# Matching an antibody Fv to a charged site on F1RD40

This site on the target, the protein with UniProt accession F1RD40, posed a problem of mixed charge. Acidic and basic side chains lay close together, so a binder residue that complemented one could repel its neighbour. Any polar group buried there also needed a partner to replace the water it shed.

The target sequence, possibly a single domain of the protein, was: FNISVQSGYEAISQELCVVTCLKDLTSVVDIKTSSRPAMIGSLTDGSTETFWESGDEDKNKTKSITISCVKGINASYVSVHVDNSRDIGNKVTSMIFLCGKAVEDLCRIKQIDLDSRHMGWVTSELPGGDHHVIKIELKGPENTLRVRQVKVLGWKEGESIKIAGQISASVAQQKNCEA

The starting antibody Fv was: VH: QVQLVQSGAEVKKPGASVKVSCKASGYTFTSYSIHWVRQATGQGLEWMGDMNPYSGDTQYAQKFQGRVTMTRNTSISTAYMELSSLRSEDTAVYYCAREGFDYPYFDYWGQGTTVTVSS VL: QSVLTQPPSVSAAPGQKVTISCSGSSSNIYGKYVHWYQQLPGTAPKLLIYRNYRRPSGIPDRFSGSKSGTSATLGITGLQTGDEADYYCGTYDASLSHGVVFGGGTKLTVL

The two are predicted to dock like this:
């Protein structure tokens, strides 16, 4: 079996959708950025030819994308598409994923470092349980950076998962954010 | 309860300096930038700059470059703004304000510190 | 002469609706979030609306915000005498001086 970080989103999401009936929830979550909010549509338009580029508001500050879920929306994975091979002056070389019940409760889940030529999806599994906010902190060598897509994969409460009867409902509650 | 409590009123002569303190409580001090905003009597709000309490990095409005210094002491959760070479037009109420979650809007404000510059 | 232009004053009777405009440019309001602050007489400003239309906890829904192009609008319905205050818009400006800018303020009188 071969494991690829870039194709991991596509391969993981396809296999997980079959087994757990995970859905693309991106259209039902609220997305905020640390700068240039007018470009947020480029994150969710389904195109990797468009981009959000960080702006003056966060020039010397942490750049971030924050996702908020209403009650009943259970995000299981978040994926971020970057293209360092095209975005040479706007590379993303590190992502830190945080989640919590509210912005004041965010705990770091994981950090993923990317090489300077990375092109594709970067995916983080989210802990199960009652989290409503996901934050993605973005770092790169330049004062600005680009992200080309964001996807949220998960499930809505009240939608039965017949295959997930073999994968217990407790999987969705399993982990809190680690401090 | 998030609070920003500022030092008391100051009376200064032209050419002097003033240092205003802003003590934060009720949140993690190093997680939110502190901004300074002033308001002369009967006038609008004027942004002076910001300071990141984690790194100490600052950004100053061009008007105040060379006269303002913004610092902090993280062990006591306190931000400072020092304005030098005071002029009569620096007479104002000076506010500290906490930057909101990951964007420069101001969700909590100090009570203000009146600085009077008179000869 | 603020970078952001607001009317100097507005007035209306209790129970009525008012709007307060904030006009900017392509270096600020266009493409950035706009925020609104209320300053009651003798007090510090208080956040009223952030990120164009969002209300912090404790702000009633009769306060609303919107943005179109290079302009933003604060709406207040069901006016109360306690709403008499100065109202400021604020945003980030990417021009030569880069930083936070405020409108000149609007004094609301409830008659």
């Amino acid at each position: 079996f071969n494991i690829s970080v870039q194709s991991g989103y596509e391969a993981i999401s396809q296999e997980l959708c079959v087994v757990t009936c995970l859905k693309d929830l991106t259209s039902v979550v609220d997305i905020k950025t640390s700068s240039r909010p007018a470009m947020i549509g480029s994150l969710t338009d389904g195109s990797t030819e468009t981009f959000w580029e960080s702006g003056d508001e966060d020039k010397n500050k942490t750049k971030s994308i924050t996702i908020s879920c209403v009650k009943g929306i259970n995000a299981s994975y978040v994926s971020v598409h970057v293209d360092n091979s095209r975005d040479i002056g706007n590379k993303v070389t590190s992502m830190i994923f945080l989640c919590g019940k509210a912005v004041e409760d965010l705990c770091r889940i994981k950090q993923i470092d990317l090489d300077s030529r990375h092109m594709g999806w970067v995916t983080s599994e989210l802990p199960g349980g009652d989290h409503h906010v996901i934050k993605i902190e973005l770092k790169g060598p330049e004062n600005t950076l680009r992200v080309r897509q964001v996807k949220v994969l998960g499930w809505k409460e009240g939608e039965s998962i017949k295959i997930a009867g073999q994968i217990s409902a407790s999987v969705a509650q399993q982990k809190n954010c680690e401090a | 309860q998030v609070q920003l409590v500022q030092s008391g009123a100051e009376v200064k002569k032209p050419g002097a300096s003033v240092k205003v303190s802003c003590k934060a409580s009720g949140y993690t001090f190093t997680s939110y930038s502190i901004h300074w905003v002033r308001q002369a009597t009967g006038q609008g709000l004027e942004w002076m700059g910001d300071m990141n309490p984690y790194s100490g990095d600052t950004q100053y409005a061009q008007k105040f470059q060379g006269r303002v210094t913004m610092t902090r002491n993280t062990s006591i959760s306190t931000a400072y703004m020092e304005l030098s070479s005071l002029r009569s037009e620096d007479t104002a109420v000076y506010y500290c304000a906490r930057e909101g979650f990951d964007y420069p809007y101001f969700d909590y404000w100090g009570q203000g510190t009146t600085v009077t510059v008179s000869s | 002469q603020s970078v952001l232009t607001q009317p100097p004053s507005v007035s209306a009777a209790p129970g009525q609706k008012v709007t307060i405009s904030c006009s900017g440019s392509s270096s600020n309001i266009y493409g950035k979030y706009v925020h609104w602050y209320q300053q009651l007489p003798g007090t510090a400003p208080k956040l009223l609306i952030y990120r164009n239309y969002r209300r912090p906890s404790g702000i009633p829904d009769r306060f609303s915000g919107s943005k179109s192009g290079t302009s933003a609008t604060l709406g207040i319905t069901g006016l109360q005498t306690g709403d008499e205050a100065d109202y400021y818009c604020g945003t980030y400006d990417a021009s030569l001086s880069h930083g936070v800018v405020f409108g000149g303020g609007t004094k609301l009188t409830v008659l």

All structures and outcomes here came from computation, and none was measured. Binder residues are marked VH or VL and numbered sequentially along each chain, without an antibody numbering scheme. Each mutant was compared with the parent, meaning the best design up to that point.

## 1. VL A94N

The predicted effect of VL A94N was strongly negative. The alanine, in CDR-L3, had rested against target D56, whereas the mutant could not be placed reliably on the target. The contacts therefore left the loss unexplained.

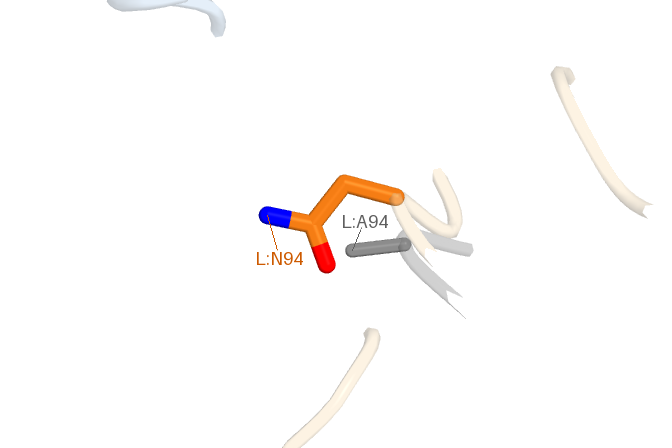
VL A94N is shown with the parent overlaid on the mutant's pose, the old side chain gray and the new orange; target residues, otherwise blue, are too distant to appear. Throughout, dashed lines are the polar contacts of just the one model drawn; the text follows the consensus of the predictions, so the two can differ.

## 2. VH D102Q

VH D102Q was far inferior by the score. In CDR-H3, the aspartate had formed a hydrogen bond to target S64 and a salt bridge with target K135. Glutamine is longer and neutral, so losing the charge pair was a plausible cause, although no dependable model of the complex emerged.

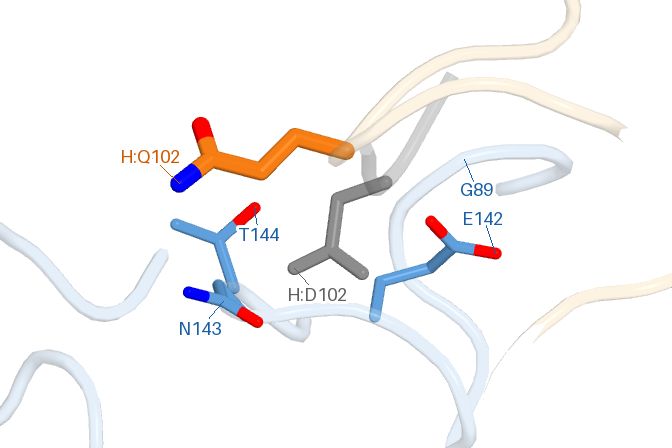
VH D102Q appears with target G89, E142, N143 and T144, the parent overlaid on the mutant's pose.

## 3. VH D50W

VH D50W was expected to reduce affinity greatly. This CDR-H2 aspartate had only grazed target K61, yet the mutant's binding orientation was uncertain. The bulky indole may have crowded neighbouring loops, but the contacts alone offered no explanation.

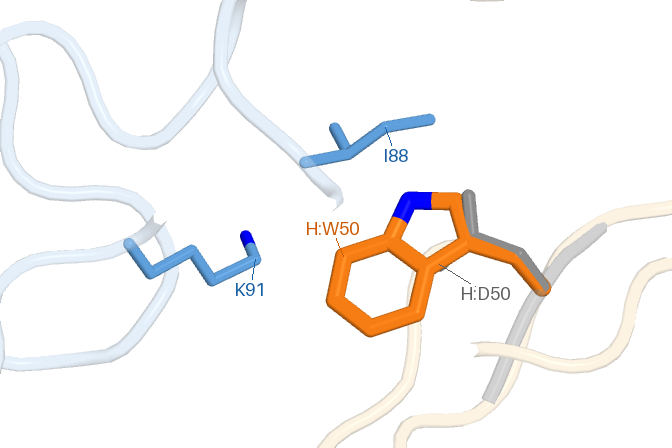
VH D50W appears with target I88 and K91, the parent overlaid on the mutant's pose.

## 4. VL A94S

VL A94S was superior by the score, and this mutant became the parent. Serine kept alanine's packing against target D56 and added a hydrogen bond to it. The hydroxyl probably helped by giving the carboxylate a partner with little extra bulk.

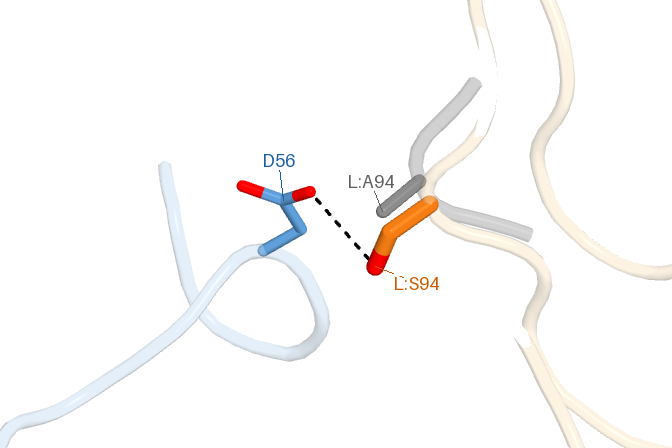
VL A94S is shown beside target D56.

## 5. VL G31R

For VL G31R, the predicted effect was strongly negative. The CDR-L1 glycine had lain at the fringe of target R36, P37, A38 and E57, and arginine merely brushed R36, P37 and A38. Some contacts appeared elsewhere, but VH D102 lost its bonds to target S64 and K135. A long cation near target R36 may have shifted the whole Fv.

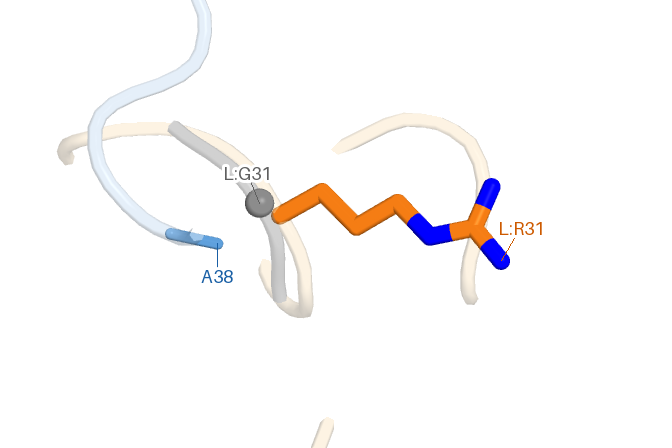
VL G31R is shown with target A38.

## 6. VL S94E

VL S94E had an essentially neutral predicted effect, so serine stayed. Glutamate exchanged the hydrogen bond to target D56 for a salt bridge with target R36, while approaching the like charge of target E57. Meanwhile, VH gained contacts with target N60 but lost others with S64, T66 and L106. The gains and losses apparently cancelled.

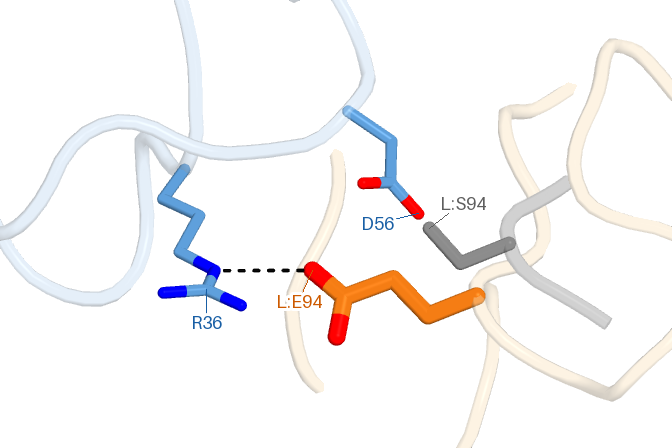
VL S94E is drawn with target R36 and D56.

## 7. VL G31D

VL G31D was expected to enhance affinity greatly and was carried forward. Where glycine had made only glancing contact, aspartate packed against target R36 and formed a salt bridge with it. VL Y33 also gained a hydrogen bond to the backbone of target T33. The contrast with arginine at this position suggested that the sign of the charge mattered.

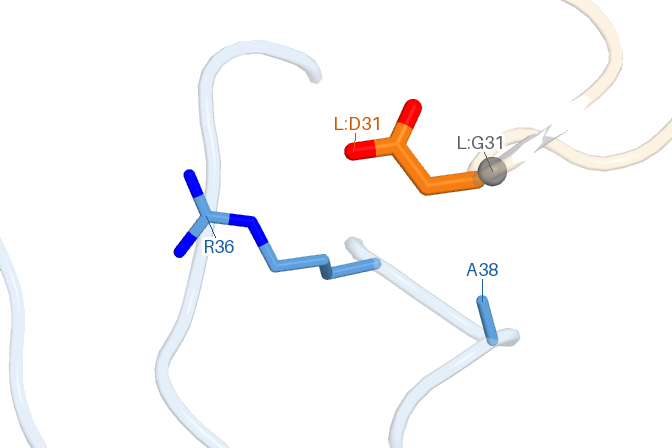
VL G31D is shown with target R36 and A38.

## 8. VL R54E, Y92N and S94H

Together, VL R54E, Y92N and S94H were inferior by the score. In CDR-L2, arginine had paired with target D30 while lying near the positive target K32. Glutamate paired with that lysine but lay near the aspartate, which simply moved the repulsion.

In CDR-L3, VL N92 kept tyrosine's packing against target E57 but not D56, and VL H94 lost serine's hydrogen bond to target D56. VL K32 gained salt bridges with target D56 and E57, while VL D31 lost its bridge to target R36. No single replacement could be blamed.

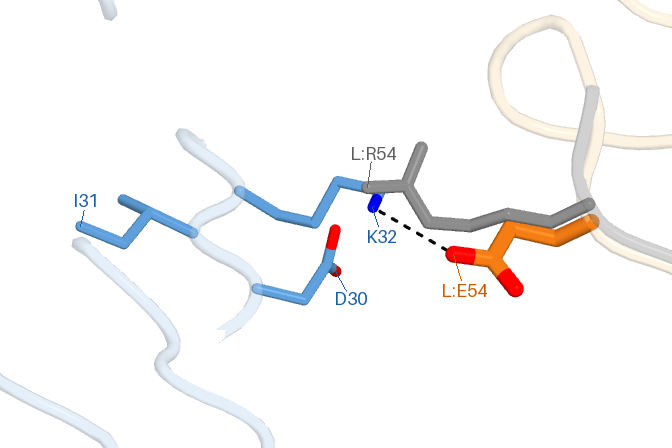
VL R54E is shown with target D30, I31 and K32.

## 9. VH E99Y, VH D102L and VL D31Y

Combining VH E99Y, VH D102L and VL D31Y had a strongly negative predicted effect. These acidic residues had formed salt bridges with target K61, K135 and R36, respectively, and their uncharged replacements gave no trustworthy binding geometry. Lost charge complementarity was a likely cause, though each replacement's share was unknown.

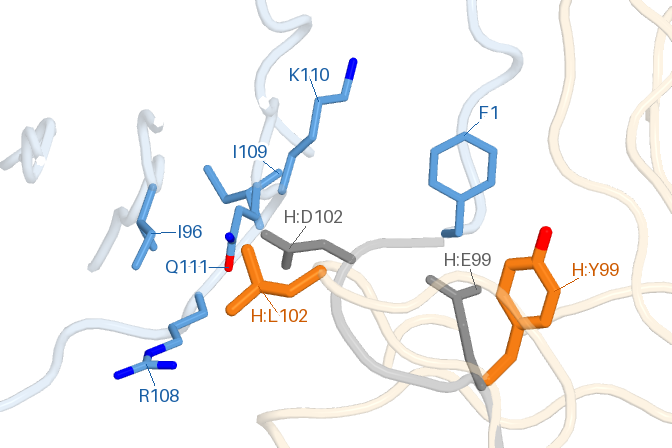
VH D102L and E99Y appear with target F1, I96, R108, I109, K110 and Q111, the parent overlaid on the mutant's pose.

## 10. VL D31F and Y92D

The mutant carrying VL D31F and Y92D was far inferior by the score, and its position on the target was unresolved. Phenylalanine could not maintain the salt bridge with target R36, and aspartate put a negative charge where tyrosine had lain against the acidic target D56 and E57. Either or both could have been responsible.

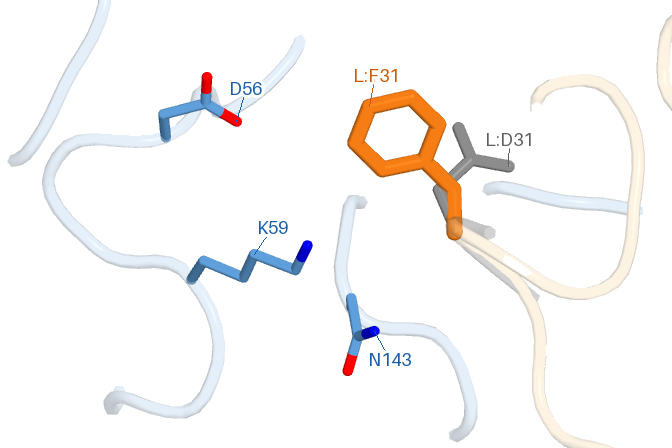
VL D31F appears with target D56, K59 and N143, the parent overlaid on the mutant's pose.

## 11. VL R51D, R54K and Y92W

VL R51D, R54K and Y92W were jointly expected to enhance affinity, and all three entered the parent. In CDR-L2, VL D51 gave up arginine's hydrogen bond to the target T33 backbone but added a salt bridge to its packing against target K32. VL K54 kept the bridge to target D30 without arginine's close approach to target K32.

VL W92 still packed against target D56 and E57, and it added a hydrogen bond to that aspartate, for which the indole NH is a suitable donor. Each replacement made chemical sense, but none was tested alone.

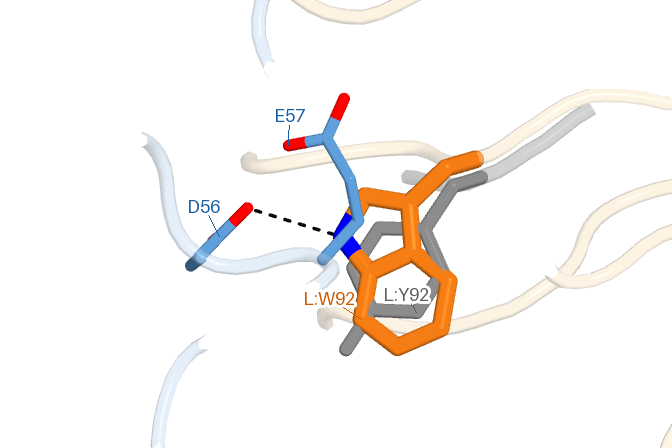
VL Y92W is shown with target D56 and E57.

## 12. VL W92K

The predicted effect of VL W92K was strongly negative. Lysine still touched target E57 but lost tryptophan's packing and hydrogen bond with target D56, and the bridge from VL D31 to target R36 disappeared. Despite its acidic neighbours, the lysine formed no salt bridge. A broad ring seemed more useful here than a flexible cation.

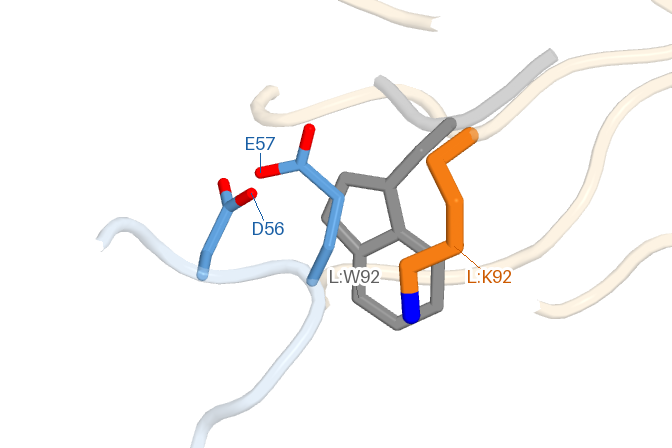
VL W92K is drawn with target D56 and E57.

## 13. VL D31W

By the score, VL D31W was inferior to the parent. Tryptophan lay against target A38 and M39, but the salt bridge to target R36 was gone. The added nonpolar contact apparently did not repay the lost charge pair.

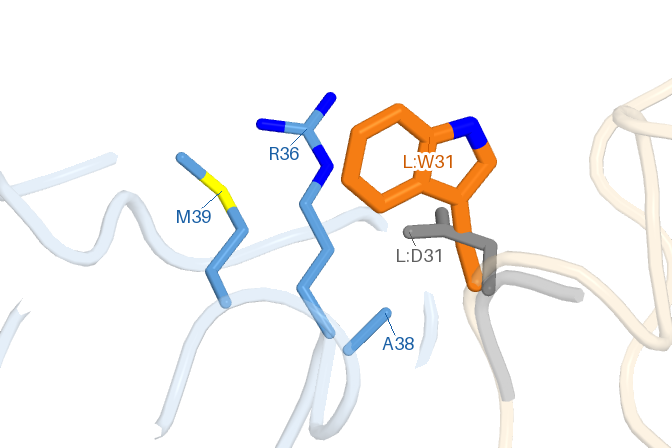
VL D31W is shown with target R36, A38 and M39.

## 14. VL K32L

VL K32L was expected to reduce affinity. This CDR-L1 lysine had formed salt bridges with target D56 and E57, despite lying near target R36. Leucine only skimmed target R36, P37 and E57, and VL D31 also lost its salt bridge. The lysine's attractions probably outweighed its repulsion.

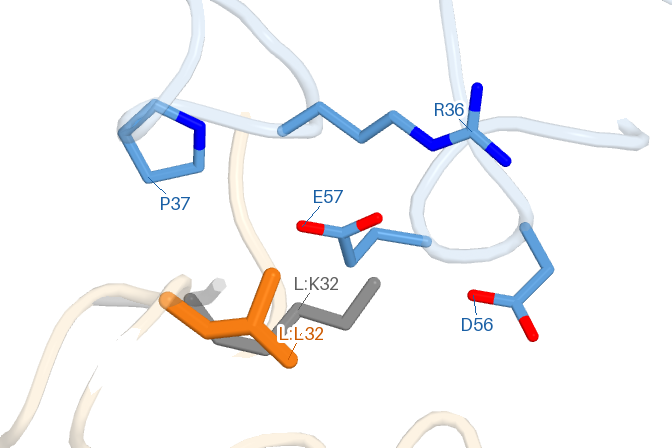
VL K32L is shown with target R36, P37, D56 and E57.

## The best design and what the site favored

Mutant 11 was the best overall, carrying VL G31D, R51D, R54K, Y92W and A94S. It was far superior to the start by the score, and its interface was predicted with confidence.

Its sequence was: VH: QVQLVQSGAEVKKPGASVKVSCKASGYTFTSYSIHWVRQATGQGLEWMGDMNPYSGDTQYAQKFQGRVTMTRNTSISTAYMELSSLRSEDTAVYYCAREGFDYPYFDYWGQGTTVTVSS VL: QSVLTQPPSVSAAPGQKVTISCSGSSSNIYDKYVHWYQQLPGTAPKLLIYDNYKRPSGIPDRFSGSKSGTSATLGITGLQTGDEADYYCGTWDSSLSHGVVFGGGTKLTVL

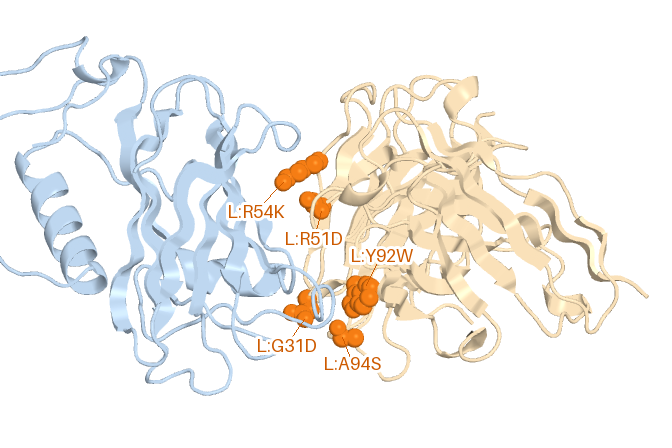
The whole final complex is shown with the target pale blue, the binder pale orange and the side chains that differ from the start as orange spheres.

The predictions favored acids facing the target's basic residues: VL D31 at target R36 and VH D102 at target K135, with less direct support for VH E99 at target K61 and VL D51 at target K32. VL K54 supplied a base for target D30.

The target's acidic loop at D56 and E57 was best met by a cation at VL 32, an aromatic ring at VL 92 and a small hydroxyl side chain at VL 94. Further packing came from aromatics that were never varied: VH F101 against target T66, V103, L106 and K135, VH Y103 against target S34 and E57, and VL Y33 against target K32 and P37.

The predictions argued against arginine or a bulky ring in place of VL D31, removing the charge at VH 102 or VL 32, lysine at VL 92, asparagine at VL 94 and tryptophan at VH 50. Overall, they favored charges that reached a specific partner while leaving the other pairings intact.